Designing a minibinder against a bacterial histidine kinase

The target is a bacterial histidine kinase, possibly a single domain of it: MTENQLNTSKGNILVVDDKQENLHLLITMLSKQRYEVRPACSGTQALSAVRSICPDLILLDIMMPQMDGYEVCECLKSYEQTKDIPIIFVSALSETFDKVKAFSVGGVDYITKPFQAEEVLARVKTHLNMHRLQQQLAAQNDKQPNKN

The starting design is a 94-residue minibinder: MSIKEEALEAIIDIVEEAIDELEEVLDDEDADKEELYDAFFELLKMMRMMGYDKYADKLIKVLEKMVKDPKNKEILKELLDILEEFLDEVEDEL

In silico complex, binder last:
């Protein structure tokens, strides 16, 4: 709506986990770093939240009832408007097969629970910075500014 | 030295480590593969981060086969070919 949304935000992060205590922990650590953080407690709520306001990055739990994190990621990667959103999986699943699958559905990184705040914050910062650089380069080459 | 050049040098180190681990597994099919998988996951992360999505997708497809058939030397050789091709491309960018 306003130009204040463009450059004053450190980043809009969607955190997806069906356990309230995990959501609270992640929201607290990310908000301390001045990120704008929204929770989603299910896969379907995550998809609705993305359609409402497109996040800059998603932290996504895998093991959720009805719609798991792999299905959420596959869905987001199937749409042009959401496919480039970086998705970091955060899960208790630690087997090699689980990690290969996370990357195969389009995840950019994988964090095993239990995690440390320093690890989450470092990976979020790195992927957000790279995503922004890629968006800036695409905007310069396209030369189609958004006047709205 | 630029941040991009530092990232490319880091990728080269990771790819070379992955090649070394893969060659050890090729020489001994009973070798533990944990360090090889760790190297592949670090490489995939860097590939996605730097925009090498085509190579990342190639590597993932073959890794899916390796997880299901980890002693198959044809799959391991296919992985080696991908790593050597990618290493050549990254080195050309320096």
């Amino acid at each position: 709506m306003t130009e204040n949304q463009l450059n004053t935000s450190k980043g809009n992060i969607l955190v997806v986990d069906d356990k309230q205590e995990n959501l609270h922990l992640l929201i607290t650590m990310l908000s301390k770093q001045r990120y704008e953080v929204r929770p989603a407690c299910s896969g379907t709520q995550a998809l609705s939240a993305v359609r409402s306001i497109c996040p800059d990055l998603i932290l996504l739990d895998i093991m959720m009832p009805q719609m798991d994190g792999y299905e959420v990621c596959e869905c987001l990667k199937s749409y042009e408007q959401t496919k480039d959103i970086p998705i970091i999986f955060v899960s208790a699943l630690s087997e090699t097969f689980d990690k290969v699958k996370a990357f195969s559905v389009g995840g950019v990184d994988y964090i095993t629970k239990p995690f440390q705040a320093e690890e989450v914050l470092a990976r979020v910062k790195t992927h957000l910075n790279m995503h922004r650089l890629q968006q800036q380069l695409a905007a310069q080459n396209d030369k189609q500014p958004n006047k709205n | 030295m630029s941040i991009k050049e530092e990232a490319l040098e880091a990728i080269i180190d990771i790819v070379e480590e992955a090649i070394d681990e893969l060659e050890e597994v090729l020489d001994d099919e009973d070798a533990d593969k944990e360090e090889l998988y760790d190297a592949f996951f670090e490489l995939l992360k860097m590939m996605r981060m730097m925009g090498y999505d085509k190579y990342a997708d190639k590597l993932i497809k073959v890794l899916e086969k390796m997880v299901k058939d980890p002693k198959n030397k044809e799959i391991l050789k296919e992985l080696l070919d991908i790593l050597e091709e990618f290493l050549d491309e990254v080195e050309d960018e320096l």

All structures and outcomes here are computed, with each verdict resting on a prediction rather than a laboratory measurement.

Step 1. Phe41Leu + Met49Trp + Ile60Ser is predicted to be harmless, scoring about level with the start, which remains the working design. On binder helix 2, Leu41 keeps target Lys99, Val100 and Phe103 but loses Thr96, while Trp49 gives up target Thr126, stays against Met130 and hydrogen-bonds to its backbone. On helix 3, the small Ser60 touches target Ser104 but no longer Phe103. Binder Glu64 and Lys68 pick up target Phe97, so gains may offset losses.

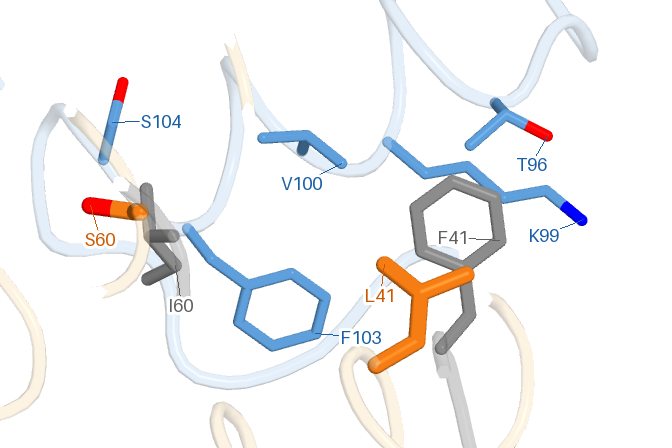
Phe41Leu and Ile60Ser near target Thr96, Lys99, Val100, Phe103 and Ser104, with old side chains gray, new ones orange and target residues blue. Dashes in these pictures mark polar contacts in a single prediction; the discussion ignores those that don't recur across predictions.

Step 2. With Phe41Tyr + Lys45Leu + Met49Ser, predicted binding is greatly reduced, and the edits are dropped. No reliable complex emerges, so only the old contacts offer clues. Tyr41 brings a hydroxyl to a largely nonpolar site, Leu45 removes a positive charge beside target Asp109, and Ser49 is probably too short and polar to cover target Met130.

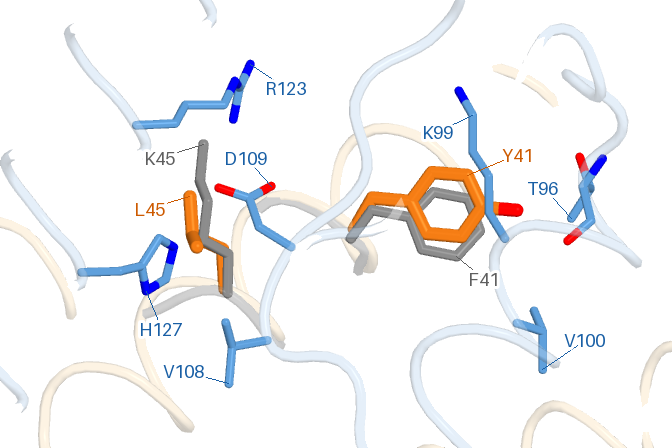
Phe41Tyr and Lys45Leu laid onto the earlier pose, near target Lys99, Val100, Asp109 and Arg123.

Step 3. Asp53His + Ala56Tyr + Leu63Met, all on helix 3, is predicted to be helpful and becomes the working design. Position 53 has no stable contact before or after. Tyr56 hydrogen-bonds to the backbone of target Phe103, which alanine did not reach, and the flexible Met63 rests on target Val100, which leucine only grazed. The binder also shifts: its Arg48 moves a hydrogen bond from the backbone of target Phe103 to that of Gly107, and its Glu64 and Val67 settle against target Ser104 and Val100, respectively. The added bond and closer packing plausibly help, though no single edit can be credited.

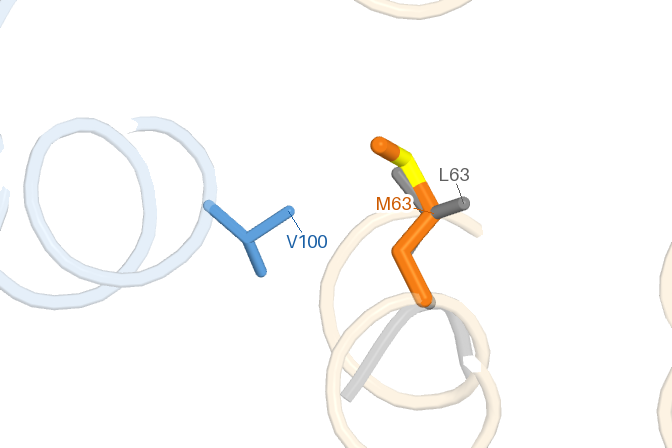
Leu63Met beside target Val100.

Step 4. Leu44Ile + Lys45Arg + Arg48Gln is far inferior by the score and is discarded. The binder's placement becomes uncertain. In the working design, these helix 2 residues do different jobs: Leu44 lies on target Phe103, Lys45 forms a salt bridge with target Asp109, and Arg48 holds the target loop at Gly107 and Val108. The edits look mild, but isoleucine branches nearer the backbone, arginine has a bulkier charged tip, and glutamine is shorter and neutral, so each could disturb the fit.

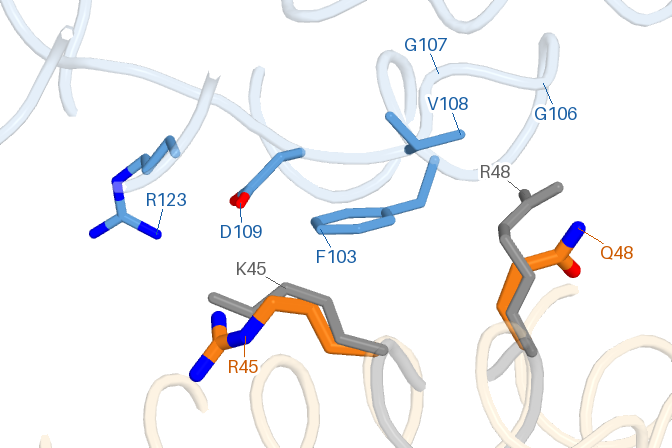
Lys45Arg and Arg48Gln laid onto the earlier pose, near target Phe103, Gly107, Val108 and Asp109.

Step 5. Phe41Leu + Arg48Asn + Ile60Lys is predicted to be very harmful, and the working design stays. The model finds no dependable binding position. Leu41 was tolerated in step 1, although in different company, which points toward the other edits. Asn48 probably cannot reach the backbone of target Gly107, and Lys60 puts a charge where isoleucine covered target Phe103.

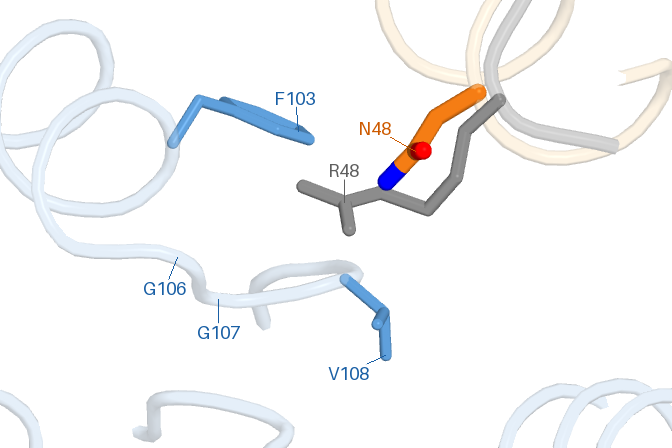
Arg48Asn laid onto the earlier pose, beside target Phe103, Gly106, Gly107 and Val108.

Step 6. Predicted binding falls sharply with Met49Trp + Ile60Tyr + Glu64Asn, which is not kept. There is no trustworthy structure to inspect. Trp49 was also tolerated in step 1, so the helix 3 edits are the likelier cause. Tyr60 may crowd target Phe103 and Ser104, and Asn64 changes the length and charge of the side chain that hydrogen-bonds to Ser104.

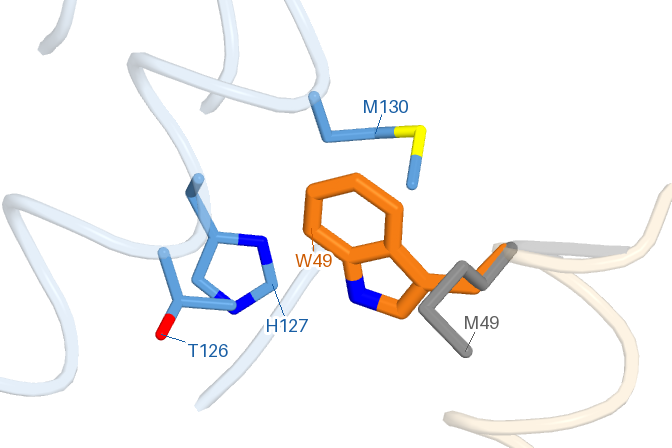
Met49Trp laid onto the earlier pose, near target Thr126, His127 and Met130.

Step 7. Tyr37Asn + Leu44Trp + Glu64Asp scores far below the working design and is set aside. The docking is again uncertain. On helix 2, Asn37 removes the ring that lay on target Thr96, and Trp44 may be too large for leucine's place against target Phe103. Asp64 keeps the negative charge but has one carbon less with which to reach target Ser104.

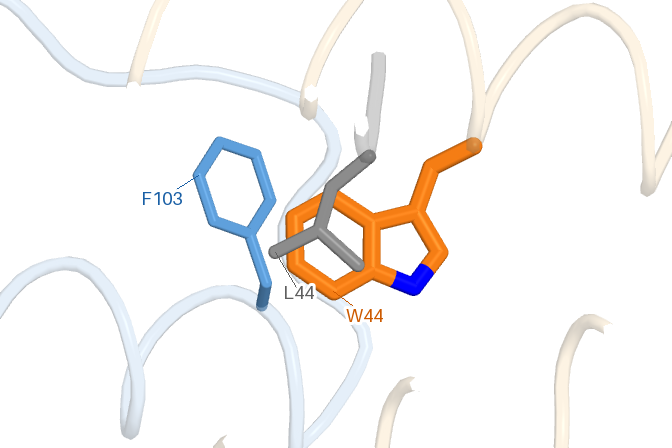
Leu44Trp beside target Phe103.

Step 8. Lys45Thr + Tyr56Ile + Glu64Val is predicted to be strongly harmful and is rejected. The binder docks in a shifted position. Thr45 hydrogen-bonds to the backbone of target Val108 and touches His127 and Met130, and binder Met49 gains target Leu133. However, the salt bridge to target Asp109 is gone, Ile56 has no lasting contact, and Val64 only brushes target Val100 instead of bonding to Ser104. The new contacts apparently cannot replace the lost polar ones.

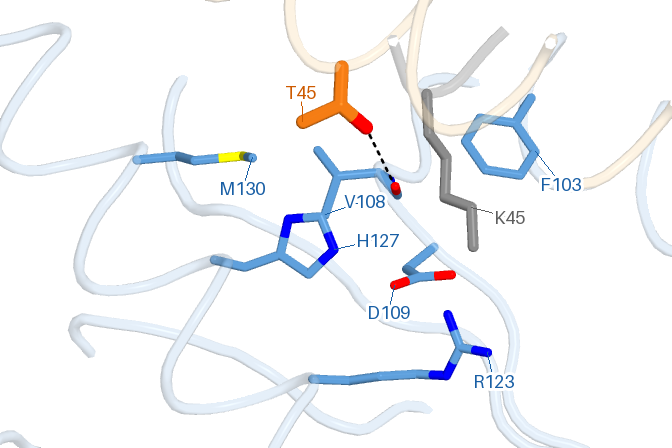
Lys45Thr among target Phe103, Val108, Asp109, His127 and Met130.

Step 9. Ile60Met + Met63Tyr + Glu64Tyr leaves predicted binding much reduced, so the working design is retained. No convincing complex forms. These helix 3 positions face target Val100, Phe103 and Ser104, all on one target helix. Two new aromatic rings may prevent the helices from lying close together, and the carboxylate that bonded to Ser104 is lost.

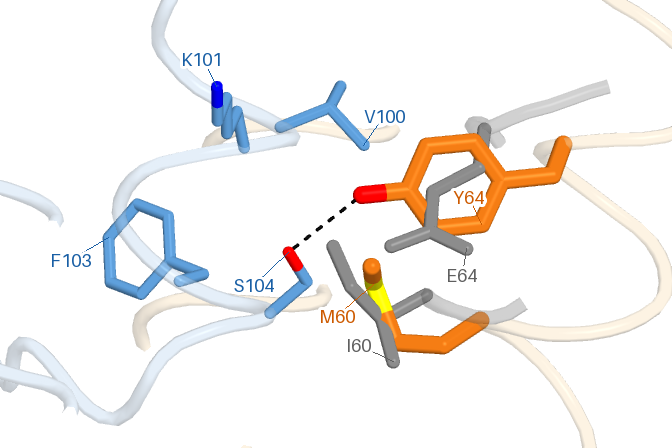
Glu64Tyr and Ile60Met near target Val100, Lys101, Phe103 and Ser104.

Step 10. Glu9Asn + Lys54Asp + Val67Ala is inferior by the score and is not carried forward. Position 9 on helix 1 and position 54 on helix 3 have no regular target contact in either form. Ala67, on helix 3, keeps target Phe97 but loses Val100. That lost nonpolar packing is the visible explanation, although the two charge changes could matter indirectly.

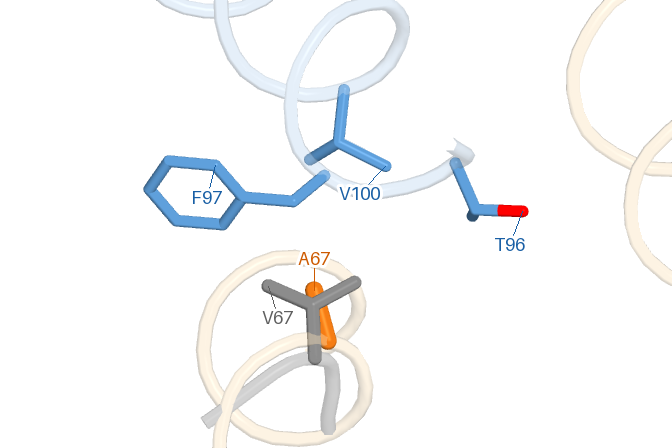
Val67Ala near target Thr96, Phe97 and Val100.

Step 11. Phe41Tyr + Lys45Gln + Tyr56Thr is predicted to do great harm and is dropped. The model cannot place the binder with confidence. As in step 2, a hydroxyl at position 41 accompanies loss of the charge at 45, so their effects cannot be separated. Gln45 cannot form a salt bridge with target Asp109, and Thr56 is probably too short to bond to the backbone of target Phe103.

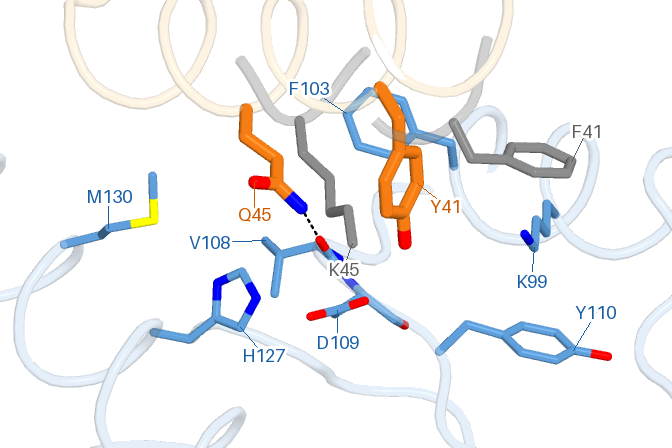
Phe41Tyr and Lys45Gln near target Lys99, Phe103, Asp109 and His127.

Step 12. For Lys45Gln + Arg48Ser + Glu64His, predicted binding is far weaker, and nothing is kept. The complex is poorly defined. All three edits replace long, charged side chains that made polar contacts, with target Asp109, Gly107 and Ser104 respectively. The replacements are still polar, which suggests that polarity alone is not enough without suitable reach and charge.

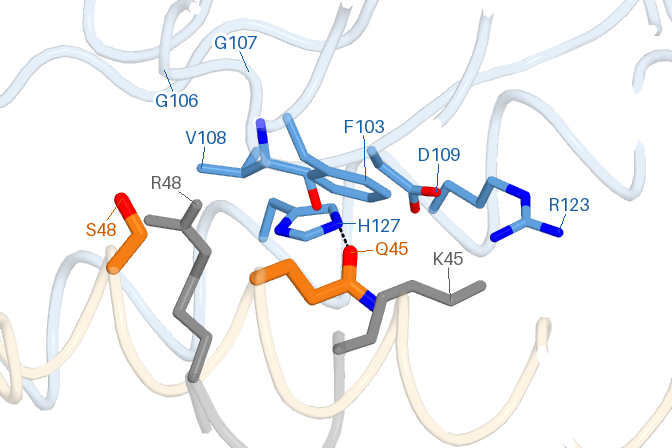
Lys45Gln and Arg48Ser near target Phe103, Gly107, Val108 and Asp109.

Step 13. Tyr37Pro + Leu44Phe + Met49Trp is greatly inferior by the score, and the working design stands. Phe44 still meets target Phe103, and Trp49 covers target Leu133 as well as Met130. But Pro37 loses target Thr96, and binder Arg48 loses its hydrogen bond to target Gly107. Proline lacks the backbone NH used in helical hydrogen bonds, so it may unsettle helix 2, as may the bulkier residue at 44.

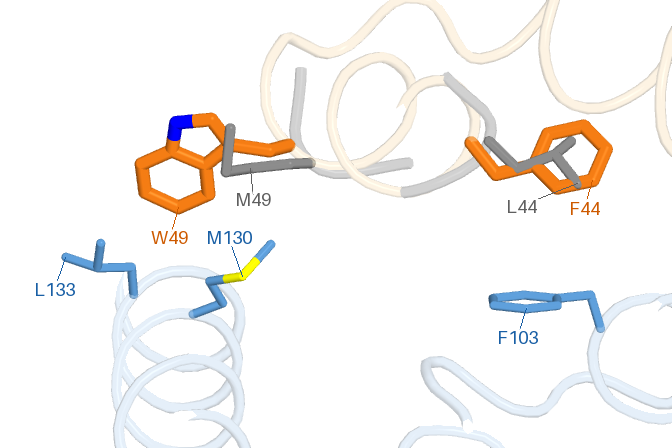
Met49Trp and Leu44Phe with target Phe103, Met130 and Leu133.

Step 14. Arg48Asp + Ile60Leu + Glu64Ser is predicted to be severely harmful and is discarded. No binding arrangement is well supported. Arginine can donate hydrogen bonds to backbone carbonyls such as that of target Gly107, whereas the short, negative aspartate cannot. Ser64 may also fall short of target Ser104, and any effect of the modest change at 60 is hidden.

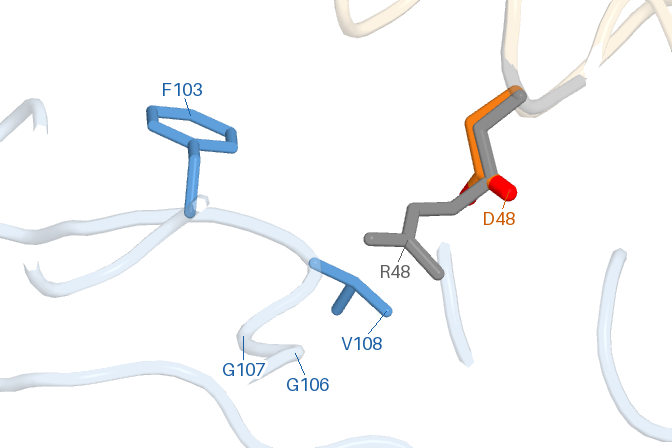
Arg48Asp laid onto the earlier pose, beside target Phe103, Gly106, Gly107 and Val108.

Step 15. Arg48Thr + Tyr56Gly + Ile60Val greatly reduces predicted binding and is not adopted. The binder has no dependable position on the target. Every edit shortens a side chain, probably removing the bonds to the backbone of target Gly107 and Phe103 and thinning the packing on Phe103. Glycine may also loosen helix 3.

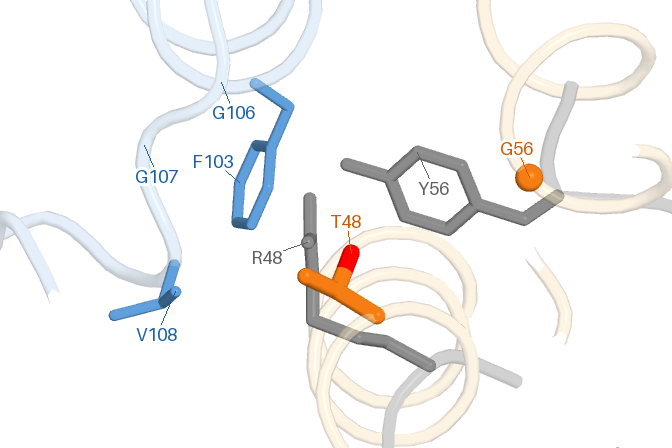
Arg48Thr and Tyr56Gly near target Phe103, Gly106, Gly107 and Val108.

Step 16. Phe41Leu + Tyr56Phe + Glu64Asn is much inferior by the score and is rejected. Phe56 rests on target Phe103 but, lacking the hydroxyl, makes no hydrogen bond to its backbone. Leu41 loses target Thr96 and Val100, while binder Ile60 and Val67 lose target Phe103 and Val100, respectively. Asn64 still bonds to target Ser104, so keeping that bond is not sufficient. The missing hydroxyl and the thinner packing are both plausible causes.

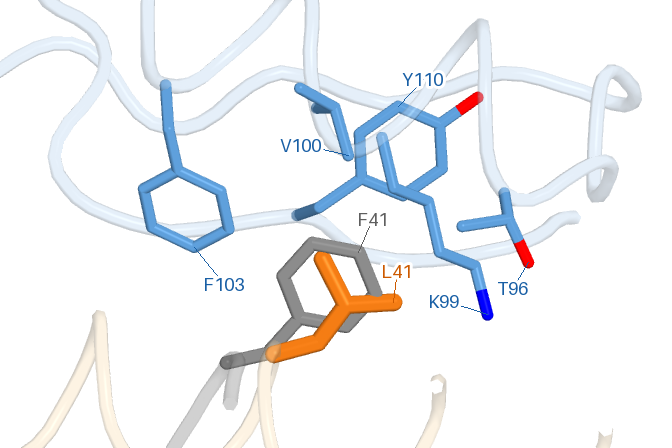
Phe41Leu among target Thr96, Lys99, Val100, Phe103 and Tyr110.

Step 17. With Tyr37Leu + Arg48Tyr + Val67Gln, predicted binding is heavily reduced, and the working design is unchanged. The modelled complex is unreliable. Tyr48 is large but lacks arginine's flexibility and charged tip for engaging the target loop at Gly107. Gln67 brings a polar amide to the nonpolar target Phe97 and Val100, and Leu37 may cover target Thr96 less well than a ring.

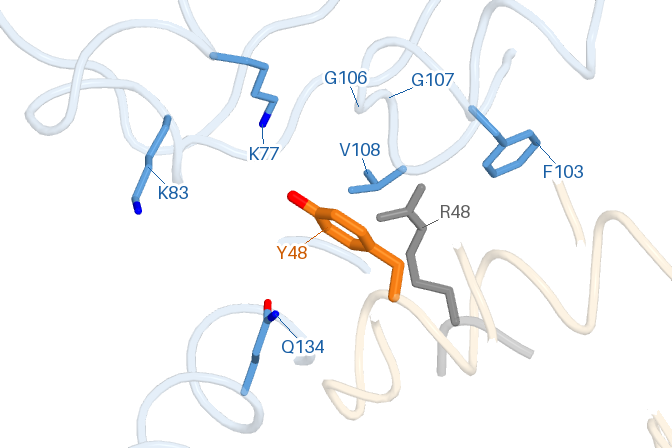
Arg48Tyr near target Lys77, Phe103, Gly106, Gly107, Val108 and Gln134.

Step 18. Ala7Leu + Tyr37Phe + Met49Val is superior by the score and becomes the working design. Leu7 gives helix 1 a contact with target Leu133, where alanine had none. Phe37 keeps target Thr96 and adds Val100, and Val49 keeps target Met130 and adds Leu133. Binder Lys45 now touches target His127, and binder Arg48 gains a hydrogen bond to the backbone of target Gly106, although it also nears the like-charged Lys77. The gain plausibly comes from wider nonpolar packing with the polar contacts intact, but the edits are not tested separately.

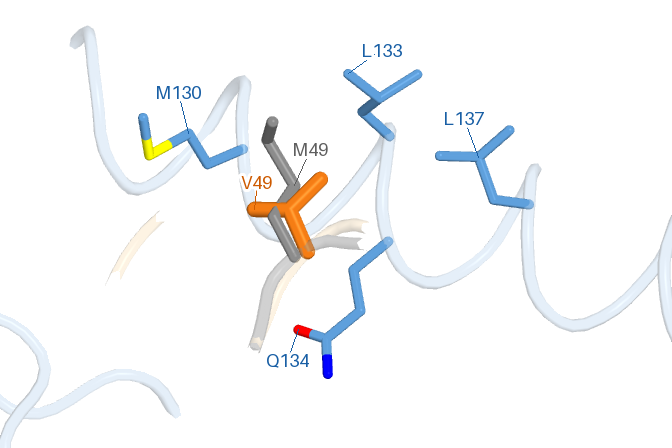
Met49Val, with the old binder laid onto the new pose, near target Met130, Leu133, Gln134 and Leu137.

The best design overall carries the edits of steps 3 and 18 and is far superior to the start by the score, with a confidently predicted interface: MSIKEELLEAIIDIVEEAIDELEEVLDDEDADKEELFDAFFELLKMMRVMGYHKYYDKLIKVMEKMVKDPKNKEILKELLDILEEFLDEVEDEL

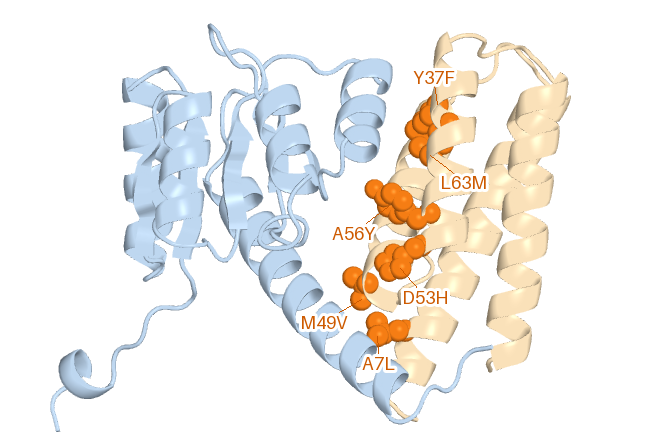
The whole final complex, with the target pale blue, the binder pale orange and the side chains that differ from the start as orange spheres.

The predictions favor a binder that covers the target helix from Thr96 to Ser104 with well-fitted, mostly nonpolar side chains. Binder Phe41, Leu44 and Ile60 gather around target Phe103, Phe37 and Met63 join Phe41 on target Val100, and Val67 covers target Phe97. A second nonpolar patch, target Met130 and Leu133, suits binder Val49 and Leu7. At the edge, the binder's loop residue Tyr52 rests on target Lys147.

The predictions also favor long polar side chains at four binder positions: Lys45 for the salt bridge to target Asp109, Arg48 for the backbone of Gly106 and Gly107, Tyr56 for the backbone of Phe103, and Glu64 for Ser104. Every variant that replaces one of these scores far lower, though always alongside other edits. Positions 41, 49 and 60 show some tolerance, and 37 accepts phenylalanine in place of tyrosine. On this computed evidence, avoid shortening or neutralizing the polar anchors, adding bulky rings at 44, 60, 63 or 64, shrinking Val67 or making it polar, and putting proline or glycine into the contact helices.